# Reshaping a minibinder against a DUF302 domain-containing protein

The target is a DUF302 domain-containing protein from Bacteroidota.

Target sequence: MNTGNYYFSTRINGTFEEGEARLREALQAESFGIVSEIDFKSKMQEKLGATIRPYKILGACQVQSAFKALQHEPFIGLLMPCNTVIRESEDGVIEIAVVDTMMTMATVKNADLKCIADEVRLKLQKVILRIEGELE

Starting binder: GNPSSASGGISEEEEVIFLIFLEYIKEMHENMLKMMLEEGLITEEQMEEYREMFERMHQEMLDWFRSQ

A model of the two together, with the target as the first chain:
């Protein structure tokens, strides 16, 4: 598991479609629903006639946690959902990343969100570990 | 000279990308509210109140973007 300033990520072998299926399965296993998605490759071709490598955003949400967060910070909806990304790198390797909810904590500065953010962060780390085959 | 002074505004590509993300955010907020209603966390009245709040946020984002 690689850790960036605002994300946790992994690189995987296989096709983009296989990687997307693994991401969706790992999210479901940690009780995330998908509330929105963007297929950027399709959208860039459709809207601009531009060709890019496969890139999708999946908006993941645990509705119980989201509801609690809204009660403590009404504008937290601007920083929702928990975004996840799957992309094909220039080397042809599939990369998957999930947001680090500690970035949200640092931005919002609302202590009432700490417990919620910590719990969601742990589950997002488990999503990456499941994709790596470490939590089967 | 000053070769970068063609415009101070938003490129067509930047606007397309912004609108793609705005639609993503709108879809996310609506589906999140529907799931909260289905789970019994909010009433239909509360869902409408949240929906109105999110619609105001979406409009403010769009107005901000177009003022650039």
């Amino acid at each position: 598991m690689n850790t960036g300033n605002y994300y946790f990520s992994t690189r995987i072998n296989g096709t983009f479609e296989e990687g997307e299926a693994r991401l969706r399965e790992a999210l479901q296993a940690e009780s995330f629903g998908i509330v929105s998605e963007i297929d950027f490759k399709s959208k860039m071709q459709e809207k601009l006639g531009a060709t890019i490598r496969p890139y999708k955003i999946l908006g993941a949400c645990q509705v119980q946690s989201a509801f609690k967060a809204l009660q403590h910070e009404p504008f937290i909806g601007l920083l929702m959902p928990c975004n996840t990304v799957i992309r094909e790198s220039e080397d042809g390797v599939i990369e998957i990343a999930v947001v680090d909810t500690m970035m949200t904590m640092a931005t919002v500065k609302n202590a009432d969100l700490k417990c919620i953010a910590d719990e969601v962060r742990l589950k997002l780390q488990k999503v990456i570990l499941r994709i790596e085959g470490e939590l089967e | 000279g000053n070769p970068s002074s063609a415009s101070g505004g938003i490129s067509e590509e930047e606007e397309v990308i912004f609108l793609i993300f705005l639609e993503y955010i709108k879809e996310m907020h609506e589906n999140m509210l529907k799931m909260m209603l289905e789970e019994g966390l909010i009433t239909e009245e509360q869902m409408e109140e949240y929906r109105e709040m999110f619609e105001r946020m979406h409009q403010e984002m769009l107005d901000w973007f177009r003022s650039q």

However plausible they seem, all structures and binding effects here are predicted rather than measured.

## 1. F21M

The swap F21M leaves predicted affinity about where it was. In the binder's first helix, Phe21 rests against a hydrophobic patch formed by target Ile38, Phe40 and Ile57. Methionine keeps only the contact with target Phe40, which suggests that the ring's wider coverage is dispensable. The starting design remains the current lead.

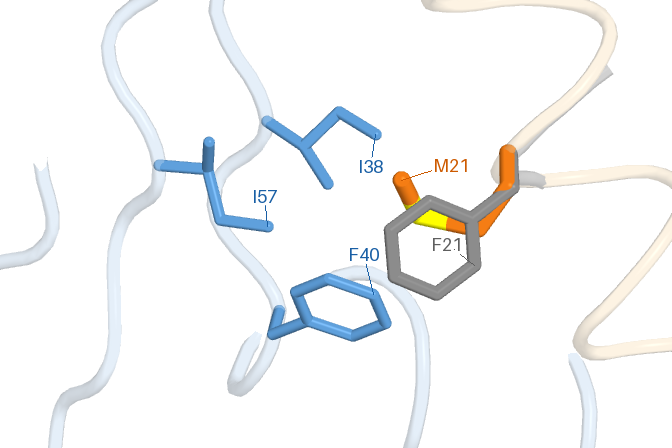
F21M beside target Ile38, Phe40 and Ile57, with the old side chain gray, the new one orange and target residues blue. The close-ups each come from a single predicted structure, whose polar contacts are dashed; a bond that most other predictions lack is treated as absent in the text.

## 2. M28R/Y50F/M57F

The predicted effect of M28R/Y50F/M57F is strongly negative. In the current lead, binder Met28 nestles among target Val35, Met80 and Pro81, while Tyr50 and Met57 on the binder's second helix meet target Leu70 and Phe75, respectively. The variant cannot be placed reliably, so its contacts are unknown. Forcing a charged arginine into nonpolar surroundings is a likely cost, though either phenylalanine could contribute.

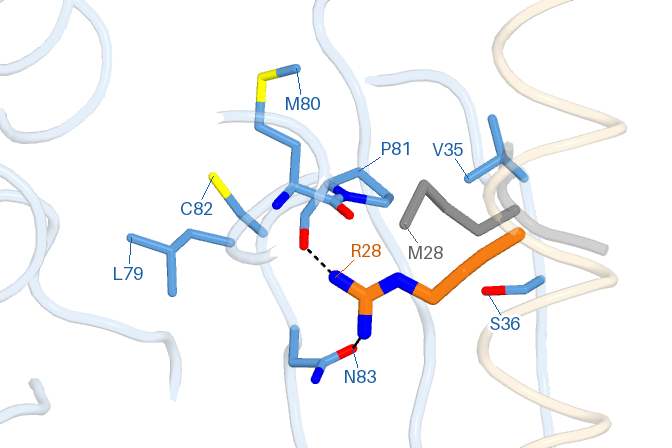
M28R with target Val35, Met80, Pro81 and their neighbors.

## 3. E13K/Y24Q/E27D

With E13K/Y24Q/E27D, predicted affinity is lower. Binder Tyr24 lies across the target's strands, hydrogen bonding to Ser36, Asn83 and the backbone of Gly59. Binder Glu27 also bonds to target Ser36, and binder Glu13 touches target Leu48. No dependable binding arrangement emerges for the variant. Losing the ring at 24 and shortening the acid at 27 may loosen the hold on the strands, but the charge reversal at 13 cannot be excluded.

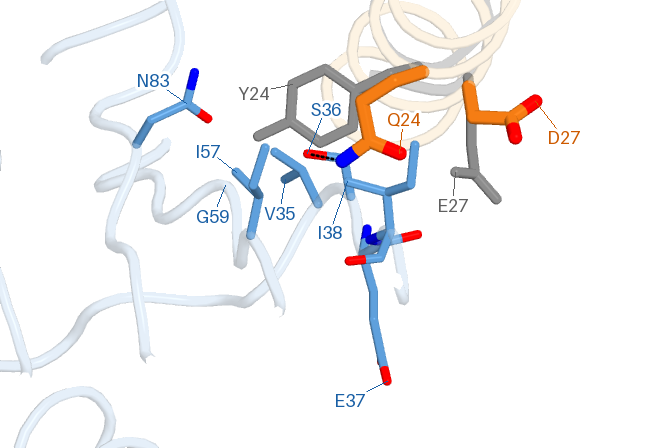
Y24Q and E27D near target Ser36, Ile38, Gly59 and Asn83.

## 4. E12R/Y24H/I25F

E12R/Y24H/I25F gives much higher predicted affinity and becomes the current lead. All three swaps lie in the binder's first helix, where Glu12 and Ile25 had no lasting contact with the target. Now Arg12 hydrogen bonds to the backbone of target Lys47, and Phe25 leans on target Leu78.

Binder His24 gives up tyrosine's bond to target Gly59, but still bonds to target Ser36 and Asn83 and lies against Ile38 and Ile57. A compact polar ring seems well suited to this mixture of polar and greasy groups. Nearby, binder Ile17 picks up target Phe40 and Met44. The gain may come from engaging more surface while preserving the strand contacts, and no single swap can claim it.

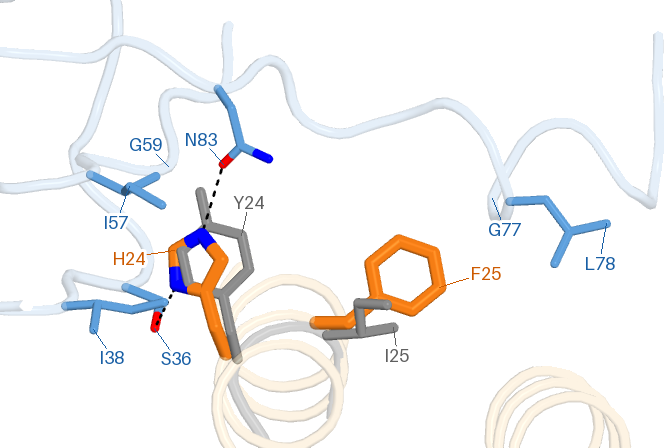
Y24H and I25F with target Ser36, Ile38, Leu78 and Asn83.

## 5. E27R

On its own, E27R has a positive predicted effect and is carried forward. Binder Arg27 retains the hydrogen bond that glutamate made to target Ser36 and adds one to the backbone of target Glu37. Arginine is long and, unlike glutamate, can donate to a backbone carbonyl, which probably explains the gain. Its charge may also suit the acidic neighbor. The improvement comes even though binder Ile17 loses its recently acquired contacts.

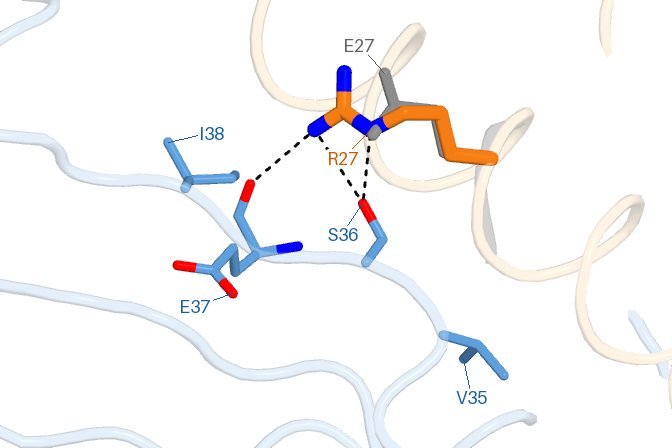
E27R alongside target Val35, Ser36, Glu37 and Ile38.

## 6. R12H/H29N/L41R

Predicted affinity is far lower for R12H/H29N/L41R. In the current lead, binder His29 bonds to the target backbone at Gly77 and Met80, and Leu41, in the loop between the binder's helices, covers target Val63, Gln64 and Phe67. Binder Arg12 only grazes target Leu48 in this model. The variant's position on the target is uncertain. Asparagine may be too short to keep the backbone bonds, and arginine may be a poor partner for the largely hydrophobic patch under the loop.

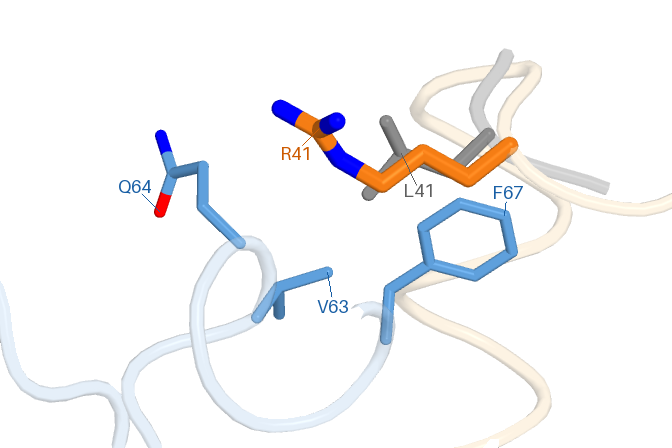
L41R next to target Val63, Gln64 and Phe67.

## 7. E14A/H24Y/F25D

E14A/H24Y/F25D has a large negative predicted effect. Binder position 14 makes no steady contact with either side chain. Tyr24 recovers its bond to target Gly59, but Asp25 abandons target Leu78, and binder Arg27 loses its bond to target Ser36. Replacing a hydrophobic contact with a charge is a plausible cause, and the bulkier tyrosine may also disturb its neighbors. One well-connected residue does not guarantee a better interface.

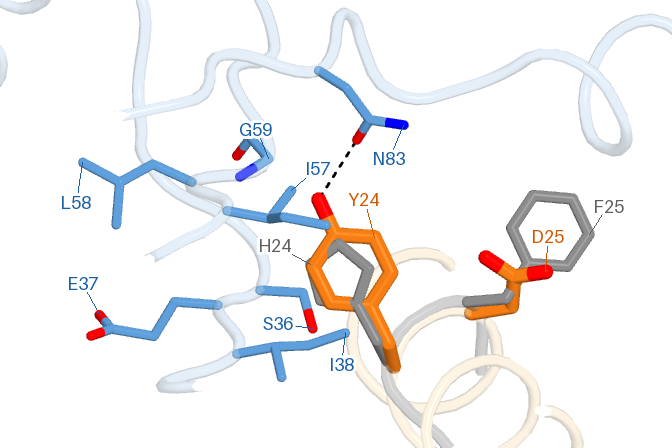
H24Y and F25D with target Ser36, Ile38, Gly59 and Asn83.

## 8. H24N/M32Q/F54L

Combining H24N/M32Q/F54L makes predicted affinity much lower. Before the swaps, binder His24 links target Ser36 and Asn83, binder Met32 sits among target Cys61, Ala66, Met80 and Pro81, and binder Phe54 lies over target Gly77. Afterward, the modelled complex is too uncertain to read. The variant removes two rings and puts a polar amide at a nonpolar site, any of which could spoil the fit.

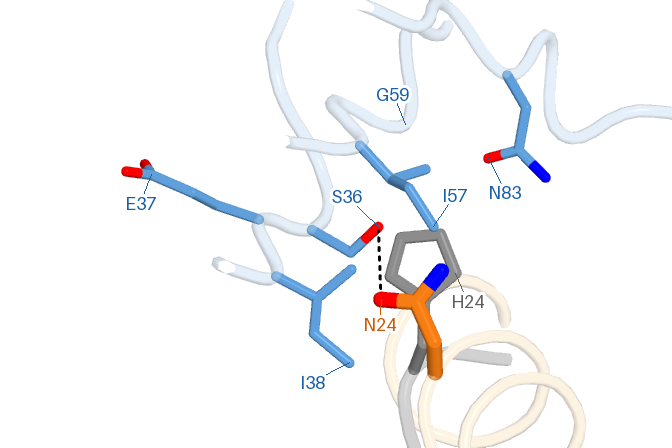
H24N among target Ser36, Ile38, Ile57 and Asn83.

## 9. R12Y/Y50Q

For R12Y/Y50Q, the predicted effect is negative. Binder Tyr12 settles against target Leu48 more fully than arginine did. On the second helix, however, Tyr50 had covered target Leu70 and hydrogen bonded to target Gln71, whereas Gln50 merely brushes the leucine. That loss may outweigh the added packing, although removing arginine could carry its own cost.

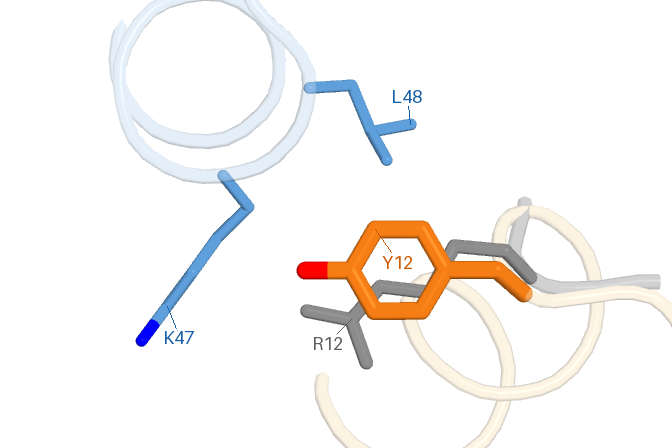
R12Y beside target Lys47 and Leu48.

## 10. M28L

The single swap M28L sends predicted affinity sharply lower. Binder Met28 fits between target Val35, Ser36, Gly59 and Pro81, and with leucine the binder no longer finds a convincing placement. Both side chains are hydrophobic and similar in size, so shape is the likely issue. Methionine's slender, flexible chain can presumably enter a space that branched leucine cannot.

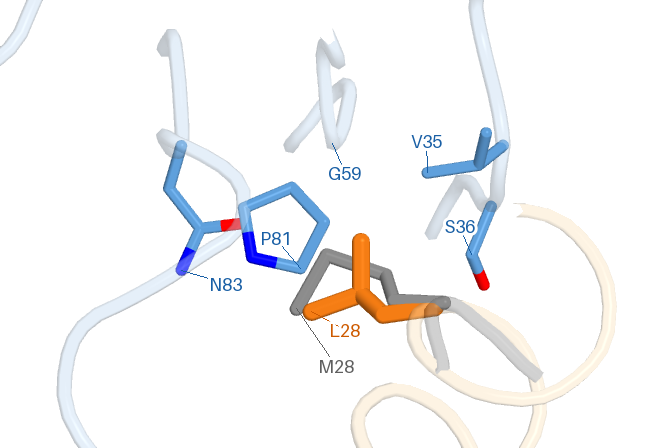
M28L surrounded by target Val35, Ser36, Gly59, Pro81 and Asn83.

## 11. I20P/E39K/M53E

I20P/E39K/M53E is strongly negative in its predicted effect. Binder Ile20 normally meets target Ile38, Phe40 and Lys43. Binder Glu39 touches target Val63 and bonds to Gln64, while binder Met53 rests on target Pro74. The variant offers no trustworthy contacts to compare. Proline lacks a backbone amide hydrogen and may distort the first helix, while the other swaps reverse a charge and put an acid at a nonpolar contact.

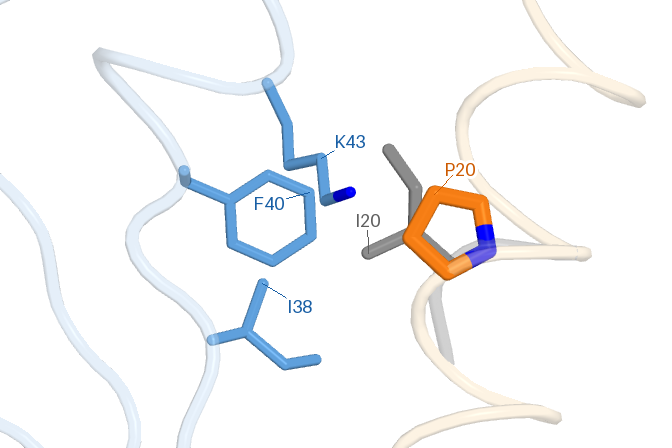
I20P near target Ile38, Phe40 and Lys43.

## 12. G1N/R27E/M53L

Predicted affinity comes out lower with G1N/R27E/M53L. The binder's first residue has no stable target contact before or after, and Leu53 keeps target Pro74 while adding Phe75. Binder Glu27 still bonds to target Ser36 but loses arginine's bond to the backbone of target Glu37. Because this undoes the swap isolated in variant 5, position 27 is the likeliest source of the decline.

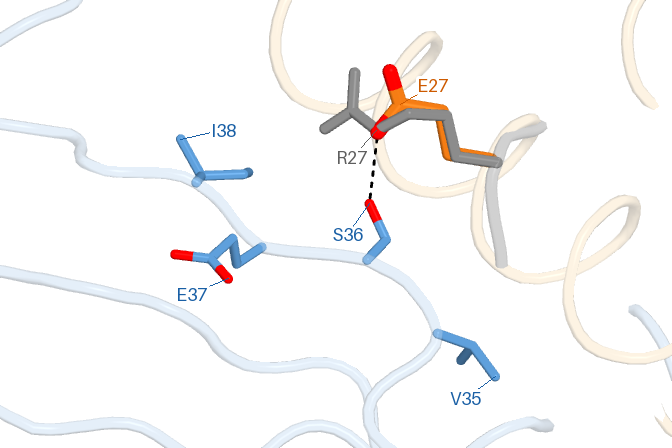
R27E alongside target Ser36 and Glu37.

## 13. M36K/F54M/M57R

M36K/F54M/M57R yields far lower predicted affinity. In the current lead, binder Met36 lies along a target helix, touching Val63, Ala66, Phe67 and Leu70. Binder Phe54 covers target Gly77, and binder Met57 meets target Phe75 and Leu78. How the variant would sit is unresolved. Lysine and arginine are costly to strip of water, and these hydrophobic surfaces probably offer little in return.

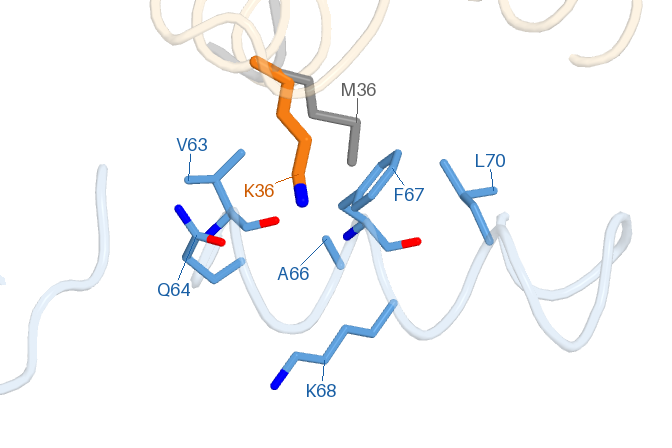
M36K, overlaid on the earlier design's pose, with target Val63, Ala66, Phe67 and Leu70.

## 14. F21M/M61I

Predicted affinity is higher for F21M/M61I, which becomes the current lead. This time binder Met21 keeps phenylalanine's contacts with target Ile38, Phe40 and Ile57. On the binder's second helix, Ile61 just reaches target Leu78, where methionine had no steady contact. These small differences do not readily explain the gain. F21M alone was neutral in variant 1, but its neighbors have since changed, so either swap or both may be responsible.

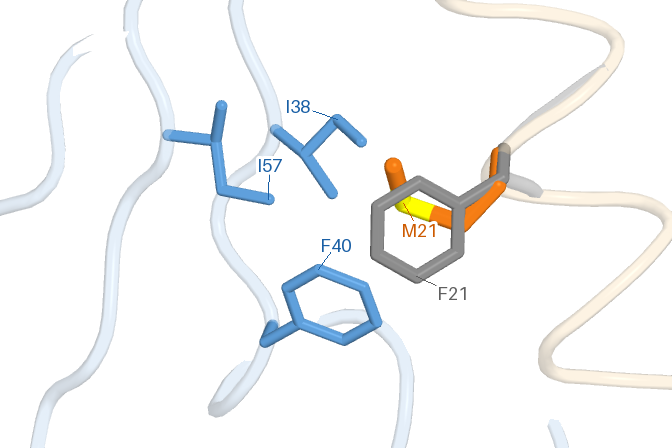
F21M against target Ile38, Phe40 and Ile57.

## 15. M53L

The predicted effect of M53L is essentially neutral, and the swap is not kept. Binder Leu53 touches target Phe75 as well as Pro74, which methionine already reached. Meanwhile, binder Phe54 shifts from target Gly77 to Leu70. This target loop appears to accept either hydrophobic shape, in contrast to the site around binder Met28, where the same substitution is costly.

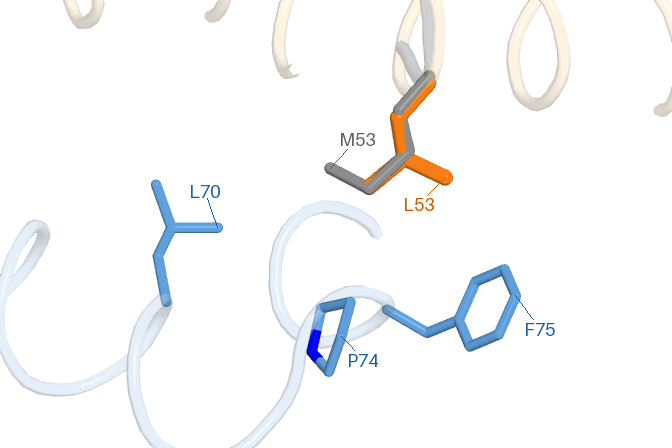
M53L with target Leu70, Pro74 and Phe75.

## 16. M28L/N31P/L41A

With M28L/N31P/L41A, the predicted effect is heavily negative. Binder Asn31 had hydrogen bonded to the backbone of target Val35, and proline both removes that donor and is likely to strain the helix. Ala41 offers much less surface than leucine to target Val63, Gln64 and Phe67. No reliable bound structure is available to check these ideas. Since M28L was already very damaging alone, the cost of the other two swaps remains unknown.

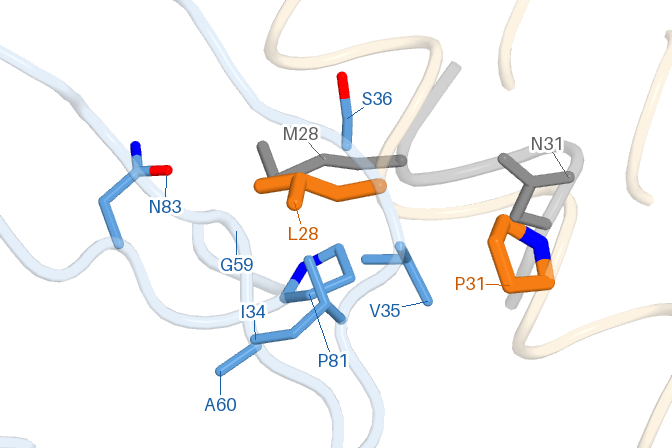
M28L and N31P, superimposed on the earlier design's pose, near target Val35, Gly59, Pro81 and Asn83.

## 17. R12M/V16F/Y50L

R12M/V16F/Y50L leaves predicted affinity much lower. Binder Met12 loses arginine's bond to the backbone of target Lys47 and its contact with Leu48. Binder Leu50 fails to hold target Leu70, and binder Met53 slips off target Pro74. The larger Phe16 keeps valine's contacts with target Lys47 and Leu48 and adds Lys43, but any benefit seems to be outweighed by losses on both binder helices.

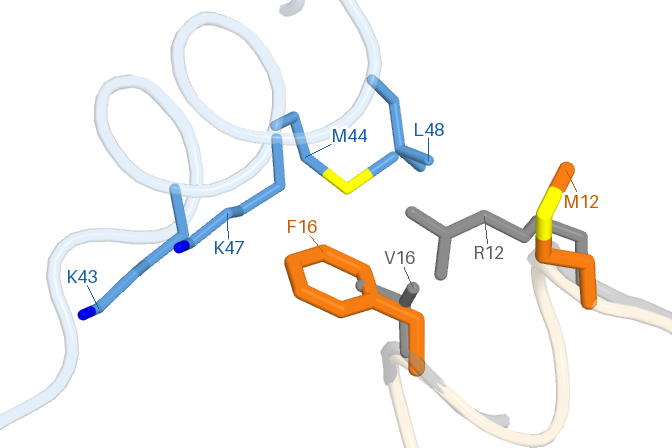
V16F and R12M beside target Lys43, Met44, Lys47 and Leu48.

## 18. I20L/E55Q

Predicted affinity is about unchanged by I20L/E55Q, so the current lead stays. Binder Leu20 retains target Lys43 but lets go of Ile38 and Phe40. Position 55 makes no lasting contact either way, and binder Tyr50 regains a hydrogen bond to target Gln71. The lost packing may matter little, or that bond may offset it.

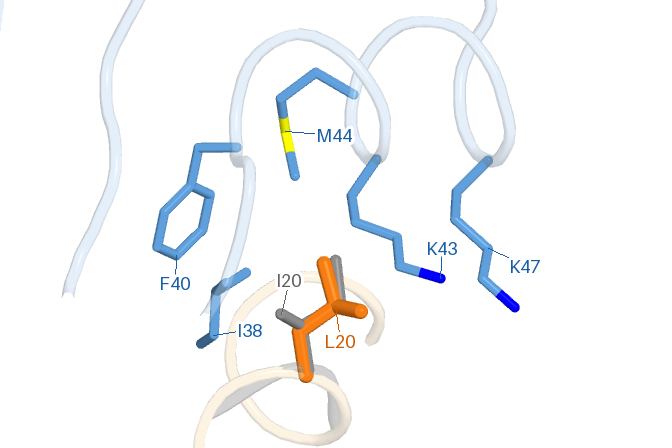
I20L near target Ile38, Phe40 and Lys43.

## 19. M21Q/M53L/R66Q

M21Q/M53L/R66Q has no appreciable predicted effect and is not adopted. Binder Gln21 keeps target Phe40 but loses Ile38 and Ile57, Leu53 again adds target Phe75, and binder position 66 remains without a steady partner. Together with variant 1, this suggests that position 21 need not cover the whole hydrophobic patch and can tolerate an uncharged polar side chain.

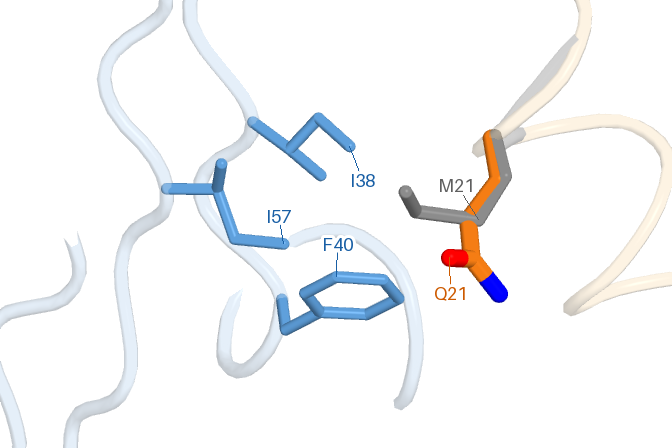
M21Q with target Ile38, Phe40 and Ile57.

## What the target wants from a binder

The best design overall is variant 14. It carries E12R/F21M/Y24H/I25F/E27R/M61I and has much higher predicted affinity than the start.

Final binder: GNPSSASGGISREEEVIFLIMLEHFKRMHENMLKMMLEEGLITEEQMEEYREMFERMHQEILDWFRSQ

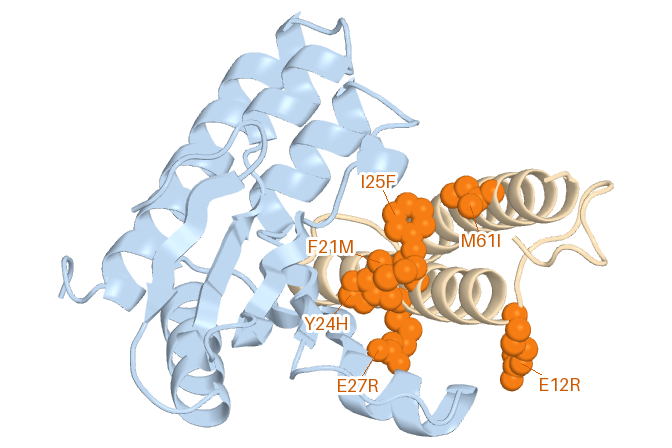
The whole final complex, with the target pale blue, the binder pale orange and side chains that differ from the start as orange spheres.

The predictions favor a first helix with a hydrophobic center. The clearest preference is for unbranched methionine at binder position 28, beside target Val35, Gly59 and Pro81. Binder Phe25, Met32, Met36 and the loop's Leu41 extend the nonpolar surface over target Leu78, Met80 and the stretch from Val63 to Leu70, though support for each comes only from combined swaps.

Around that center, the predictions favor side chains that can hydrogen bond to the target, especially its backbone. Binder Arg27, reaching target Ser36 and Glu37, is the only gain isolated by a single swap. Binder His24, between target Ser36 and Asn83, and Arg12, at target Lys47, belong to the most beneficial combination, while binder His29 and Asn31 supply further backbone bonds. On the second helix, the favored designs keep an aromatic Tyr50 against target Leu70 and hydrophobic residues at 53, 54 and 57. Binder positions 20, 21 and 53 allow some variation.

The predictions argue against leucine at 28 and, less directly, against charged or polar side chains at 25, 28, 32, 36, 41 and 57, smaller nonaromatic residues at 50, and proline within the first helix.